Changes to a nanobody against excinuclease ABC subunit A

This site on excinuclease ABC subunit A poses a problem of mixed chemistry. A nonpolar patch of methionine, leucine, proline and phenylalanine lies among many arginines and a few acidic residues. A binder has to cover the patch while compensating the nearby polar groups for the water they lose.

Target sequence: MIKSFSDKETRALFEGRRVRRFQAIEAQAARRLQFLDSATRIEDLMLRPSHRFEALSGKRKGQYSIRINDQWRLCFRFADGDAFDVEIVDYH

Starting nanobody: EVQLVESGGGVVQPGGSLRLSCAASGFTFSEFYMYWYRQAAGIERELIASINRSSFTAYVDSVKGRFTISRDNSENTMYLQMNSLRAEDTGLYYCAAIPDDDDSDDDNNHYWGQGTLVTVSS

A model of the two together, with the target as the first chain:
């Protein structure tokens, strides 16, 4: 389950509010957030090929990402079946 | 042209081991997410193992602890080491690849091999 967010806009989208910044990706981002919320193990996140699961490095060491589209990713920490610090990130 | 060629399938007794190989060509292998699937008679093809570009791995529960996926980017080859084989592991085993630059939200957008047959029988 998603337990925390690192930004207000990602939380607002997850709660069903419209977010202007995410308007073009609203449906895709909502599907990824729902998928992340339903995941109970890290393997659940890795066994969707279109999601392009990555373990991140550098400033985001200890985080993971899954793809929303070519430009946007969902970044998060994952422990004991829960997701933390969830954030939609522009990867242009 | 992208090509994936599986090998190493065969007939083995329960409890035995096999090592499958997937030789890849026609693309920059190190940039691809790689997968093993299997298909038993009367069942849809199922994903059983994945390995990303950084060699981070995942398995479905039915094979976890018995199968090991690996890749050798210098050989353009992915492997599946299968240990403690069971009758239910019998099937056609496929390797699959999805490119990094694919903008599809479709889990069916893969390059596929032709498959290698694994038969586990006493």
């Amino acid at each position: 389950m998603i337990k925390s967010f690192s930004d207000k806009e990602t939380r607002a989208l997850f709660e069903g509010r419209r977010v202007r910044r995410f308007q073009a990706i609203e449906a895709q981002a909502a599907r990824r957030l729902q998928f992340l919320d339903s995941a109970t193990r890290i393997e659940d996140l890795m066994l969707r090929p279109s999601h392009r699961f990555e373990a991140l490095s550098g400033k985001r060491k200890g985080q993971y990402s899954i793809r929303i589209n070519d430009q946007w990713r969902l970044c998060f920490r994952f422990a004991d079946g829960d997701a933390f610090d969830v954030e939609i990130v522009d990867y242009h | 042209e992208v090509q994936l060629v599986e090998s190493g399938g065969g007939v083995v007794q329960p409890g035995g081991s096999l090592r499958l190989s997937c030789a890849a060509s026609g693309f920059t292998f190190s940039e691809f997410y790689m997968y093993w699937y299997r298909q038993a008679a009367g069942i849809e093809r199922e994903l059983i193992a994945s390995i990303n570009r950084s060699s981070f791995t995942a398995y479905v529960d039915s094979v976890k602890g018995r199968f090991t996926i690996s890749r050798d980017n210098s050989e353009n080859t992915m492997y599946l080491q299968m240990n403690s084989l069971r009758a239910e592991d019998t099937g056609l085993y496929y390797c699959a690849a999805i490119p990094d630059d694919d903008d599809s939200d479709d889990d069916n957008n893969h390059y596929w091999g032709q498959g290698t047959l694994v038969t586990v029988s006493s």

Numbering is sequential along each chain and follows no antibody scheme. Every structure and outcome here is a computed view of the interface, with nothing measured at the bench.

Mutant 1. The takeaway for F56L is that predicted binding improves on the starting design. In the binder's CDR2, Phe56 lies against target Met46 and Phe53, whereas Leu56 meets target Ala55. Binder Ala58 also loses contact with target Glu43. The smaller nonpolar side chain may fit this edge more easily, though the contacts offer no clear reason. F56L is carried forward.

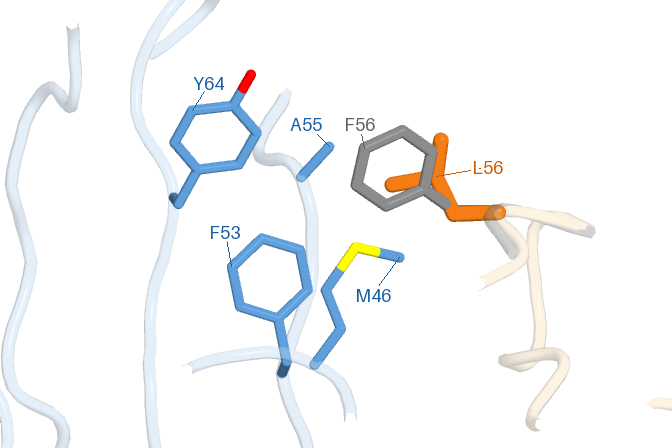
F56L near target Met46, Phe53 and Ala55, with the old side chain gray, the new one orange and target residues blue. Throughout, dashed lines are the polar contacts of just the one model drawn; the text goes by what most predictions agree on, which may be fewer bonds.

Mutant 2. The binder receives A58L, and the predicted outcome is a steep decline in binding. Ala58 in CDR2 sits against target Met46 and Leu47, and with leucine there the binder cannot be placed reliably. The chemistry matches, so the likely problem is a lack of room.

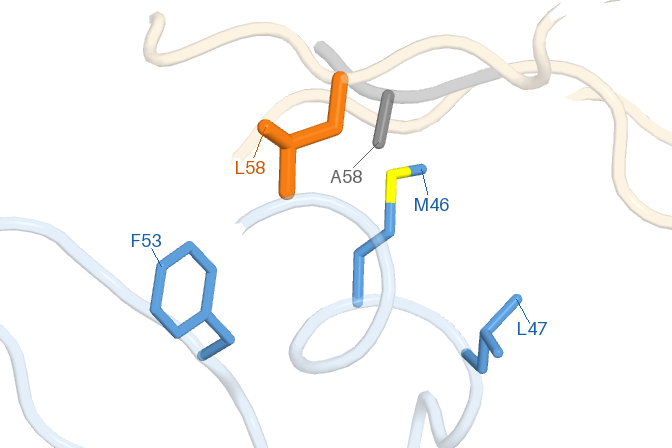
A58L with target Met46, Leu47 and Phe53.

Mutant 3. Against the running best, N52Y is predicted to lose heavily on binding. Asn52 in CDR2 hydrogen-bonds to the backbone of target Phe53, while the mutant has no convincing binding mode. A long aromatic side chain probably cannot reproduce the short amide's geometry.

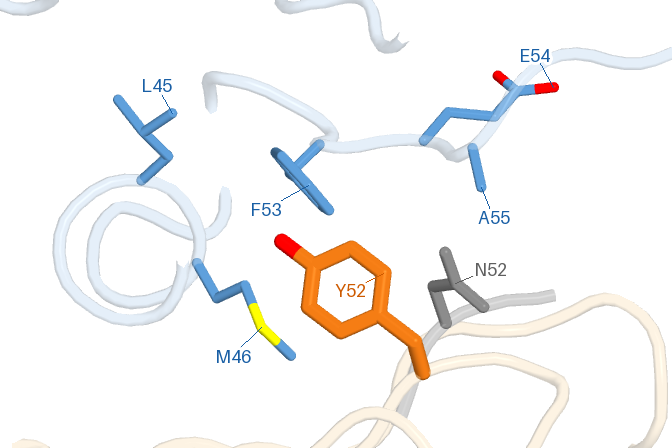
N52Y beside target Met46, Phe53 and Glu54.

Mutant 4. When L56D/T57D is modeled, the complex is strongly destabilized. Binder Leu56 contacts target Ala55 and binder Thr57 grazes target Met46, but the mutant's placement is uncertain. Adjacent carboxylates may be costly beside this nonpolar surface, though neither change is tested alone.

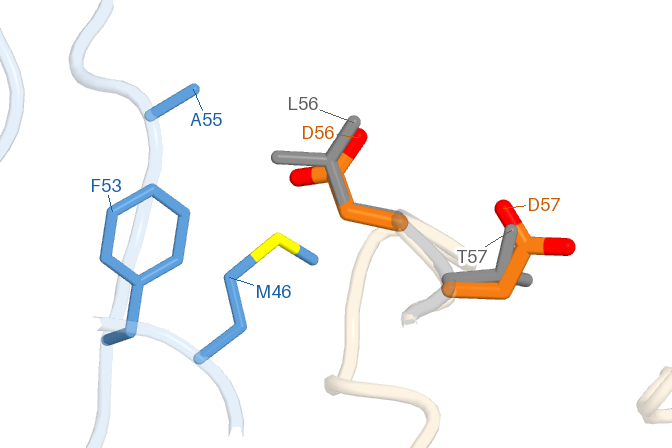
L56D/T57D with target Met46, Phe53 and Ala55.

Mutant 5. The predicted effect of Y33F on binding, judged against the running best, is an improvement. This CDR1 ring still rests on target Arg52 and Glu54 but gives up its hydrogen bond to Glu54. Elsewhere, binder Asp105 gains a hydrogen bond to target Gln28, and binder Asp103 loses its salt bridge to target Arg67. The hydroxyl appears dispensable, although why removing it helps is unclear. Y33F joins F56L in the running best.

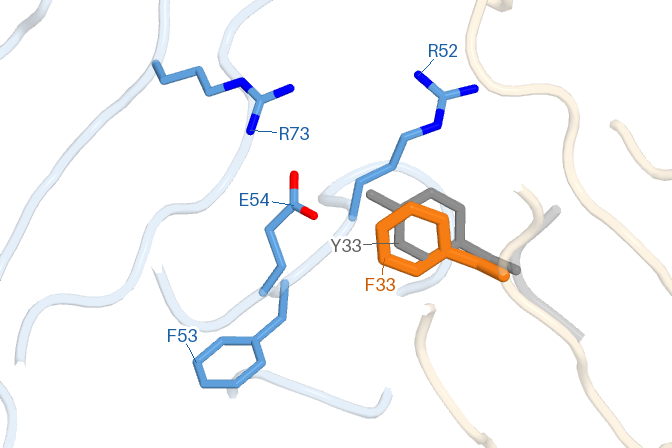
Y33F with target Arg52, Phe53 and Glu54.

Mutant 6. Introducing I98R/D106N is expected to raise binding. In CDR3, Ile98 contacts target Pro49 and Arg52, whereas Arg98 lies along target Pro49 and Ser50, close to the like charge of Arg52. Binder residue 106 only brushes target Ser50 in either form. Binder Asp103 regains its salt bridge to target Arg67, while hydrogen bonds disappear from binder Asp100 to that arginine and from binder Asp105 to target Gln28 and Ser50. The pair may ease repulsion within this very acidic loop, but the credit cannot be divided. Both changes are kept.

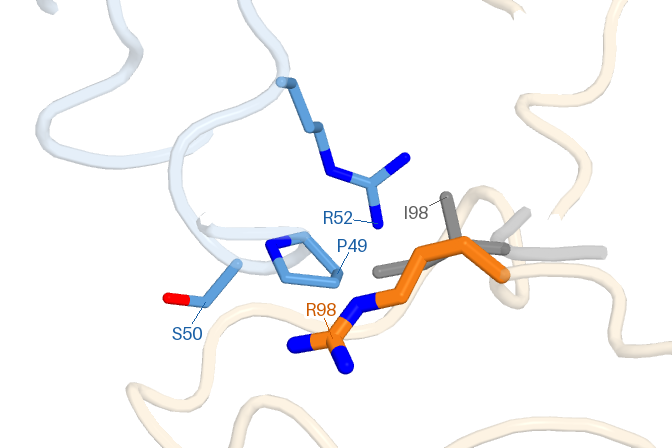
I98R with target Pro49, Ser50 and Arg52.

Mutant 7. The takeaway for D107Y is that predicted binding deteriorates sharply. Asp107 in CDR3 nestles against target Arg48 and Pro49 and hydrogen-bonds to both the backbone and side chain of target Ser50. No dependable complex emerges with tyrosine, which presumably lacks the compact acceptor group this niche suits.

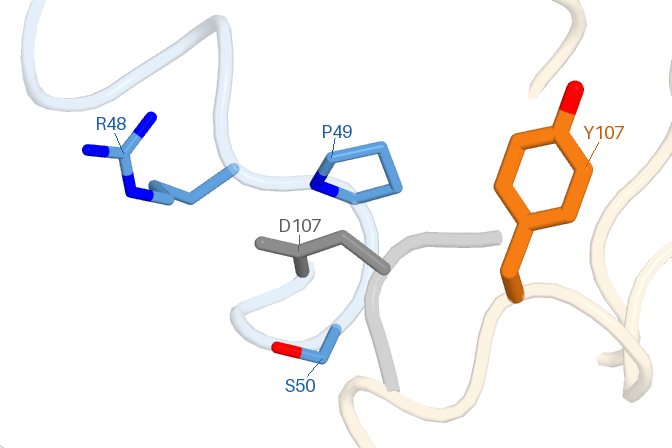
D107Y overlaid on the earlier pose, with target Arg48, Pro49 and Ser50.

Mutant 8. The binder receives T57Y/D107P, and the computed outcome is a decline in binding. Tyr57, like threonine, only skims target Met46. Pro107 stays marginally in touch with target Pro49 and Ser50 but forfeits the aspartate's hydrogen bonds, a plausible cause that this pair cannot isolate. Contacts with target Arg52 also shift: binder Pro99 and Asp102 lose backbone hydrogen bonds to it, and binder Asp100 gains a salt bridge.

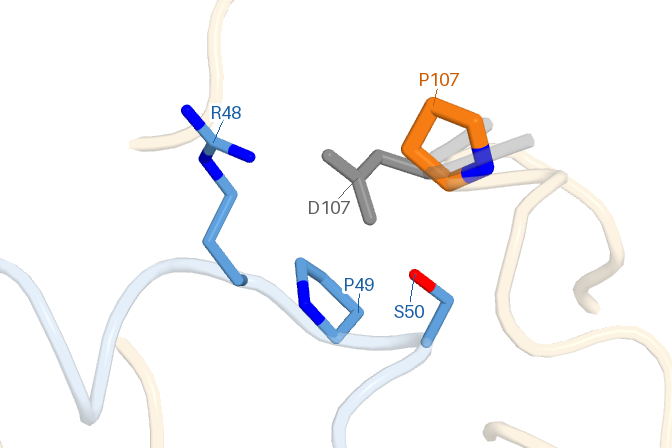
D107P with target Arg48, Pro49 and Ser50.

Mutant 9. Against the running best, Y35M/D107Q is predicted to lose by a wide margin. Tyr35 in CDR1 and Asp107 both border target Pro49, and replacing them leaves the docking unresolved. The missing ring, the longer neutral side chain at 107, or both could be responsible.

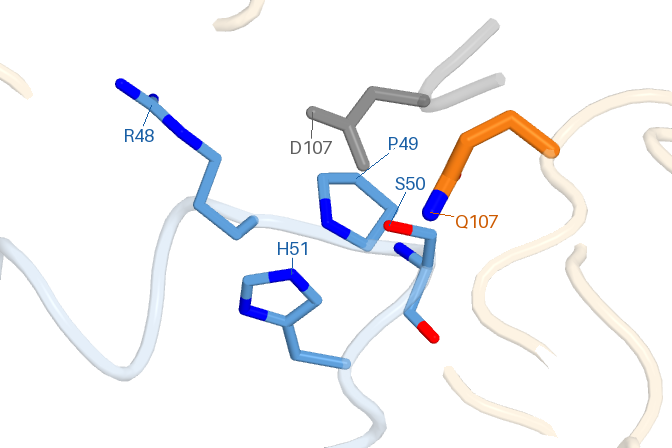
D107Q overlaid on the earlier pose, with target Arg48, Pro49, Ser50 and His51.

Mutant 10. When P99D is modeled, the complex is greatly destabilized. The backbone of Pro99 in CDR3 accepts a hydrogen bond from target Arg52, while Asp99 hardly reaches that residue despite its opposite charge. Proline's real contribution may be to restrict the loop's shape.

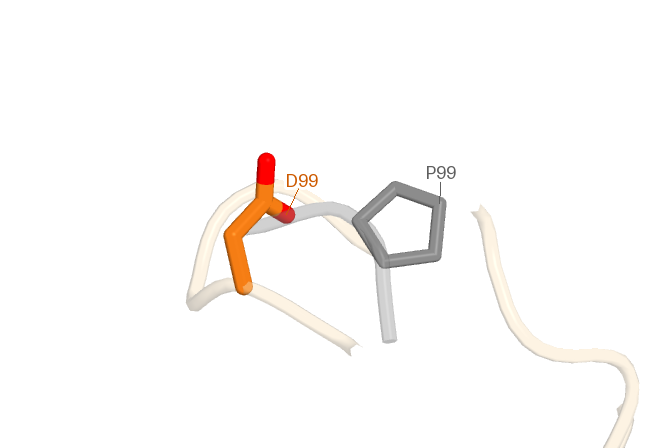
P99D, with no target residue near enough to be drawn.

Mutant 11. The predicted effect of D105S on binding is a reduction. Asp105 in CDR3 forms salt bridges with Arg31 and Arg32 on a target helix, whereas Ser105 finds no lasting partner. Binder Pro99 also loses its bond to target Arg52, and binder Asp103 its contact with target Asn69. The negative charge probably helps tether the loop.

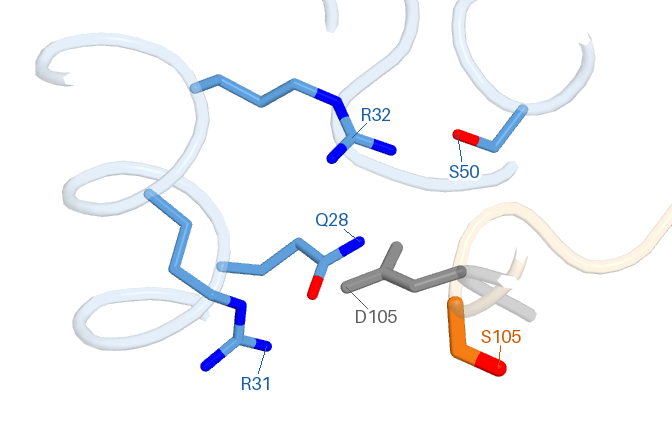
D105S with target Gln28, Arg31 and Arg32.

Mutant 12. Introducing D107T is expected to lower binding severely. The binder aspartate's hydrogen bonds to target Ser50 give way to an interface too uncertain to interpret. Threonine is small and polar too, so this position seems to need the carboxylate's particular charge or shape.

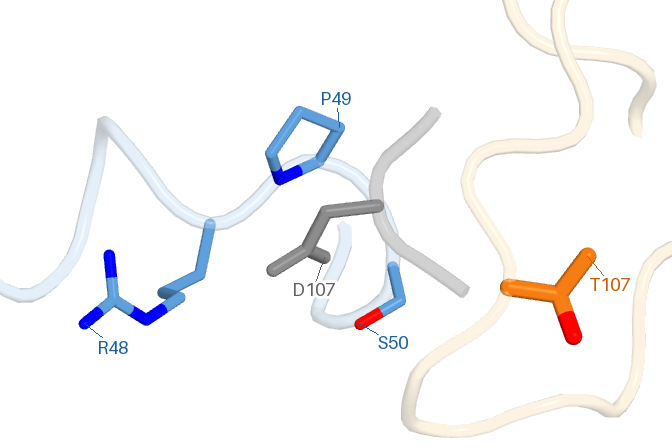
D107T overlaid on the earlier pose, with target Arg48, Pro49 and Ser50.

Mutant 13. The takeaway for F33W is that predicted binding holds steady. Trp33 retains the ring contacts with target Arg52 and Glu54 and adds a hydrogen bond to the backbone of target Phe53. Meanwhile target Arg67 loses its salt bridge to binder Asp103 and has the positive binder Arg53 nearby, which may cancel the gain. The running best keeps Phe33.

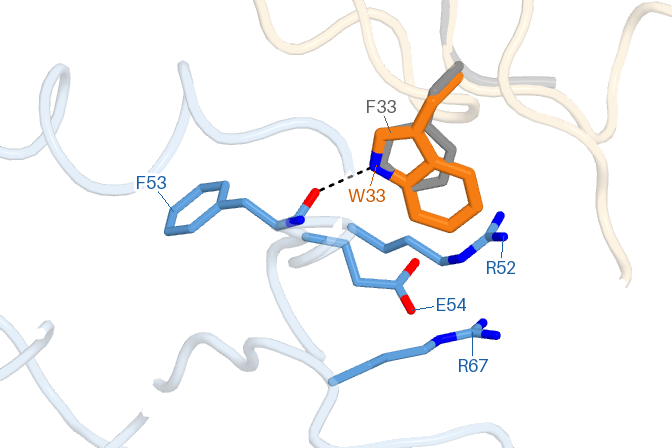
F33W with target Arg52, Phe53, Glu54 and Arg67.

Mutant 14. The binder receives Y35R/P99G, and the predicted outcome is a large decline in binding. Tyr35 covers target Pro49 and binder Pro99 bonds to target Arg52, but the mutant yields no trustworthy arrangement. Either a charge beside the target's proline or a looser CDR3 could account for this.

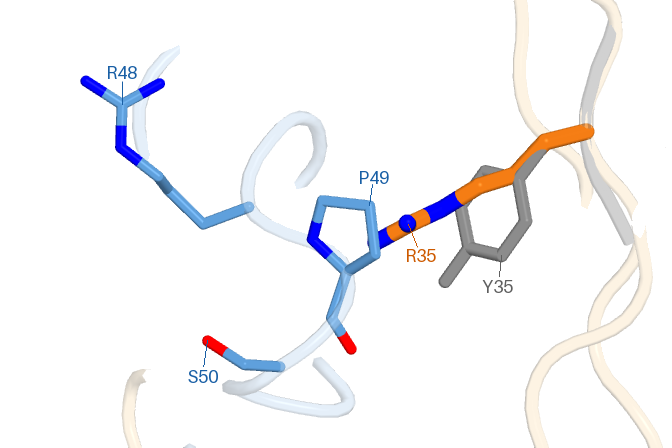
Y35R overlaid on the earlier pose, with target Arg48, Pro49 and Ser50.

Mutant 15. Against the running best, D100N is predicted to tie on binding. Asp100 in CDR3 only grazes target Arg52. Asn100 hydrogen-bonds through its backbone to target Arg52 and Arg67, and through its side chain to Arg67. However, binder Pro99 loses its bond to the first arginine and binder Asp103 its salt bridge to the second. The exchange looks even, and Asp100 stays.

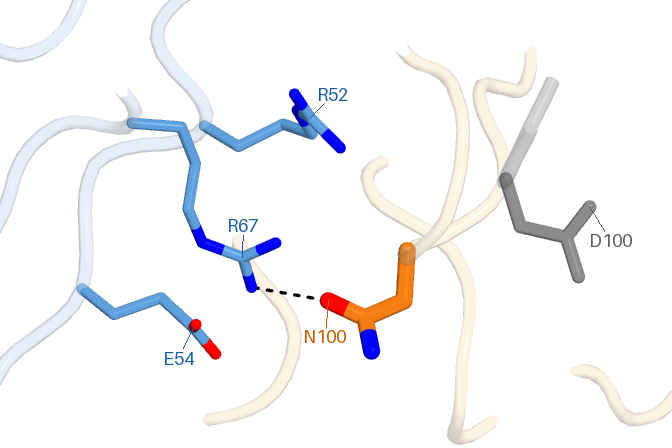
D100N with target Arg52, Glu54 and Arg67.

Mutant 16. When H110W is modeled, the complex is severely destabilized. His110 in CDR3 leans on target Pro49, and with tryptophan the binder has no well-defined position. Several binder side chains already surround that proline, so the larger ring may crowd them.

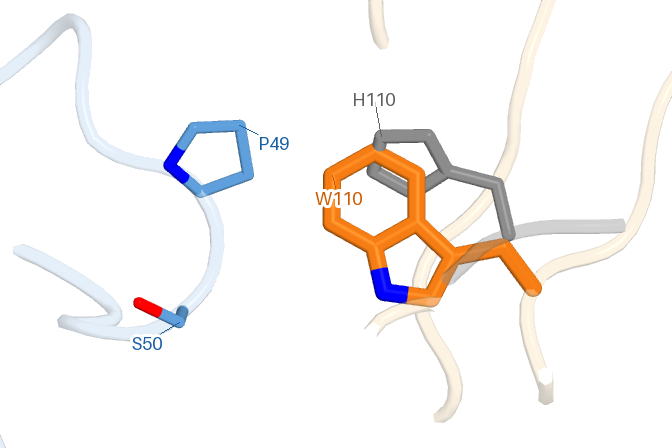
H110W overlaid on the earlier pose, with target Pro49 and Ser50.

Mutant 17. The computed effect of D105E/D107G on binding is a large reduction. The original aspartates engage target Arg31, Arg32 and Ser50, and the mutant cannot be docked with confidence. Glutamate keeps the charge at 105, while glycine removes the side chain at 107. That removal could suffice, given the earlier single changes there, but glutamate's share is unknown.

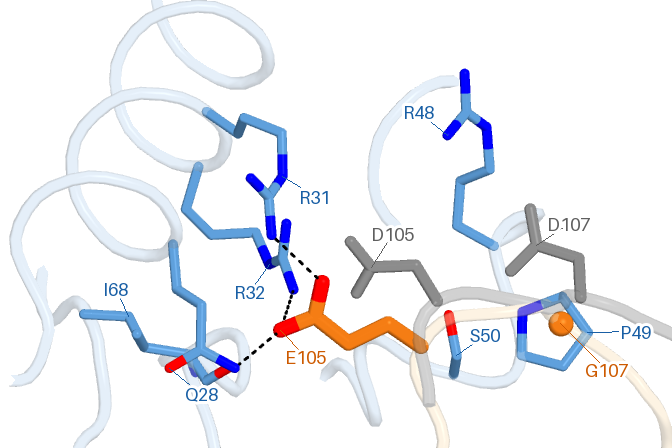
D105E/D107G with target Arg31, Arg32, Pro49 and Ser50.

Mutant 18. Introducing F33K is expected to lower binding sharply. Binder Phe33 spans target Arg52 and Glu54, whereas lysine gives no credible complex. Although it could in principle pair with the glutamate, it lacks a flat ring and may be repelled by the arginine.

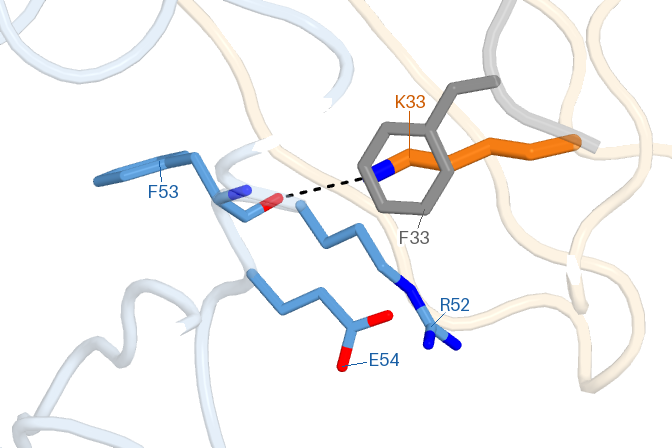
F33K with target Arg52, Phe53 and Glu54.

Mutant 19. The takeaway for P99I/N106T is that predicted binding deteriorates greatly. Binder Pro99 bonds to target Arg52 and binder Asn106 brushes target Ser50, but neither replacement maintains a target contact. This fits a loop-shaping role for proline, though N106T may contribute.

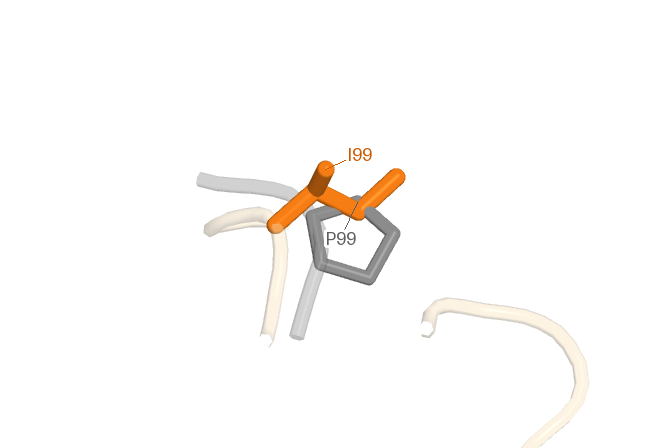
P99I, with no target residue close enough to appear.

The best design overall is Y33F/F56L/I98R/D106N, reached in mutant 6. It is predicted to bind far better than the starting nanobody, and its interface is modeled with confidence.

Final sequence: EVQLVESGGGVVQPGGSLRLSCAASGFTFSEFFMYWYRQAAGIERELIASINRSSLTAYVDSVKGRFTISRDNSENTMYLQMNSLRAEDTGLYYCAARPDDDDSDNDNNHYWGQGTLVTVSS

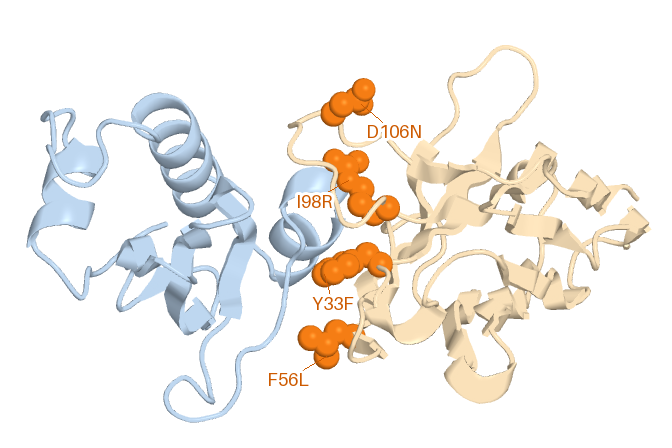
The final complex, with the target pale blue, the binder pale orange and the side chains of Y33F/F56L/I98R/D106N as orange spheres.

The predictions favor a binder that encloses target Pro49, here with Tyr35, framework Leu47, Arg98, Asp107 and His110. In CDR3 they favor aspartate at 107 to hydrogen-bond with target Ser50, aspartate at 105 to pair with target Arg31 and Arg32, and proline at 99, probably to hold the loop's shape beside target Arg52. Binder Arg98 and Asn106 are supported only as a pair, and position 100 accepts aspartate or asparagine.

In the other binder loops, the models prefer phenylalanine or tryptophan at 33, asparagine at 52 for the backbone of target Phe53, and alanine at 58 against target Met46 and Leu47. Leucine is preferred to phenylalanine at 56, although it is not among the final design's main contacts. The predictions argue against extra bulk at binder positions 52, 58 and 110, lysine at 33, paired acids at 56 and 57, and replacing Pro99 or Asp107. Added hydrogen bonds do not guarantee better predicted binding here, since neighboring contacts can be lost in exchange.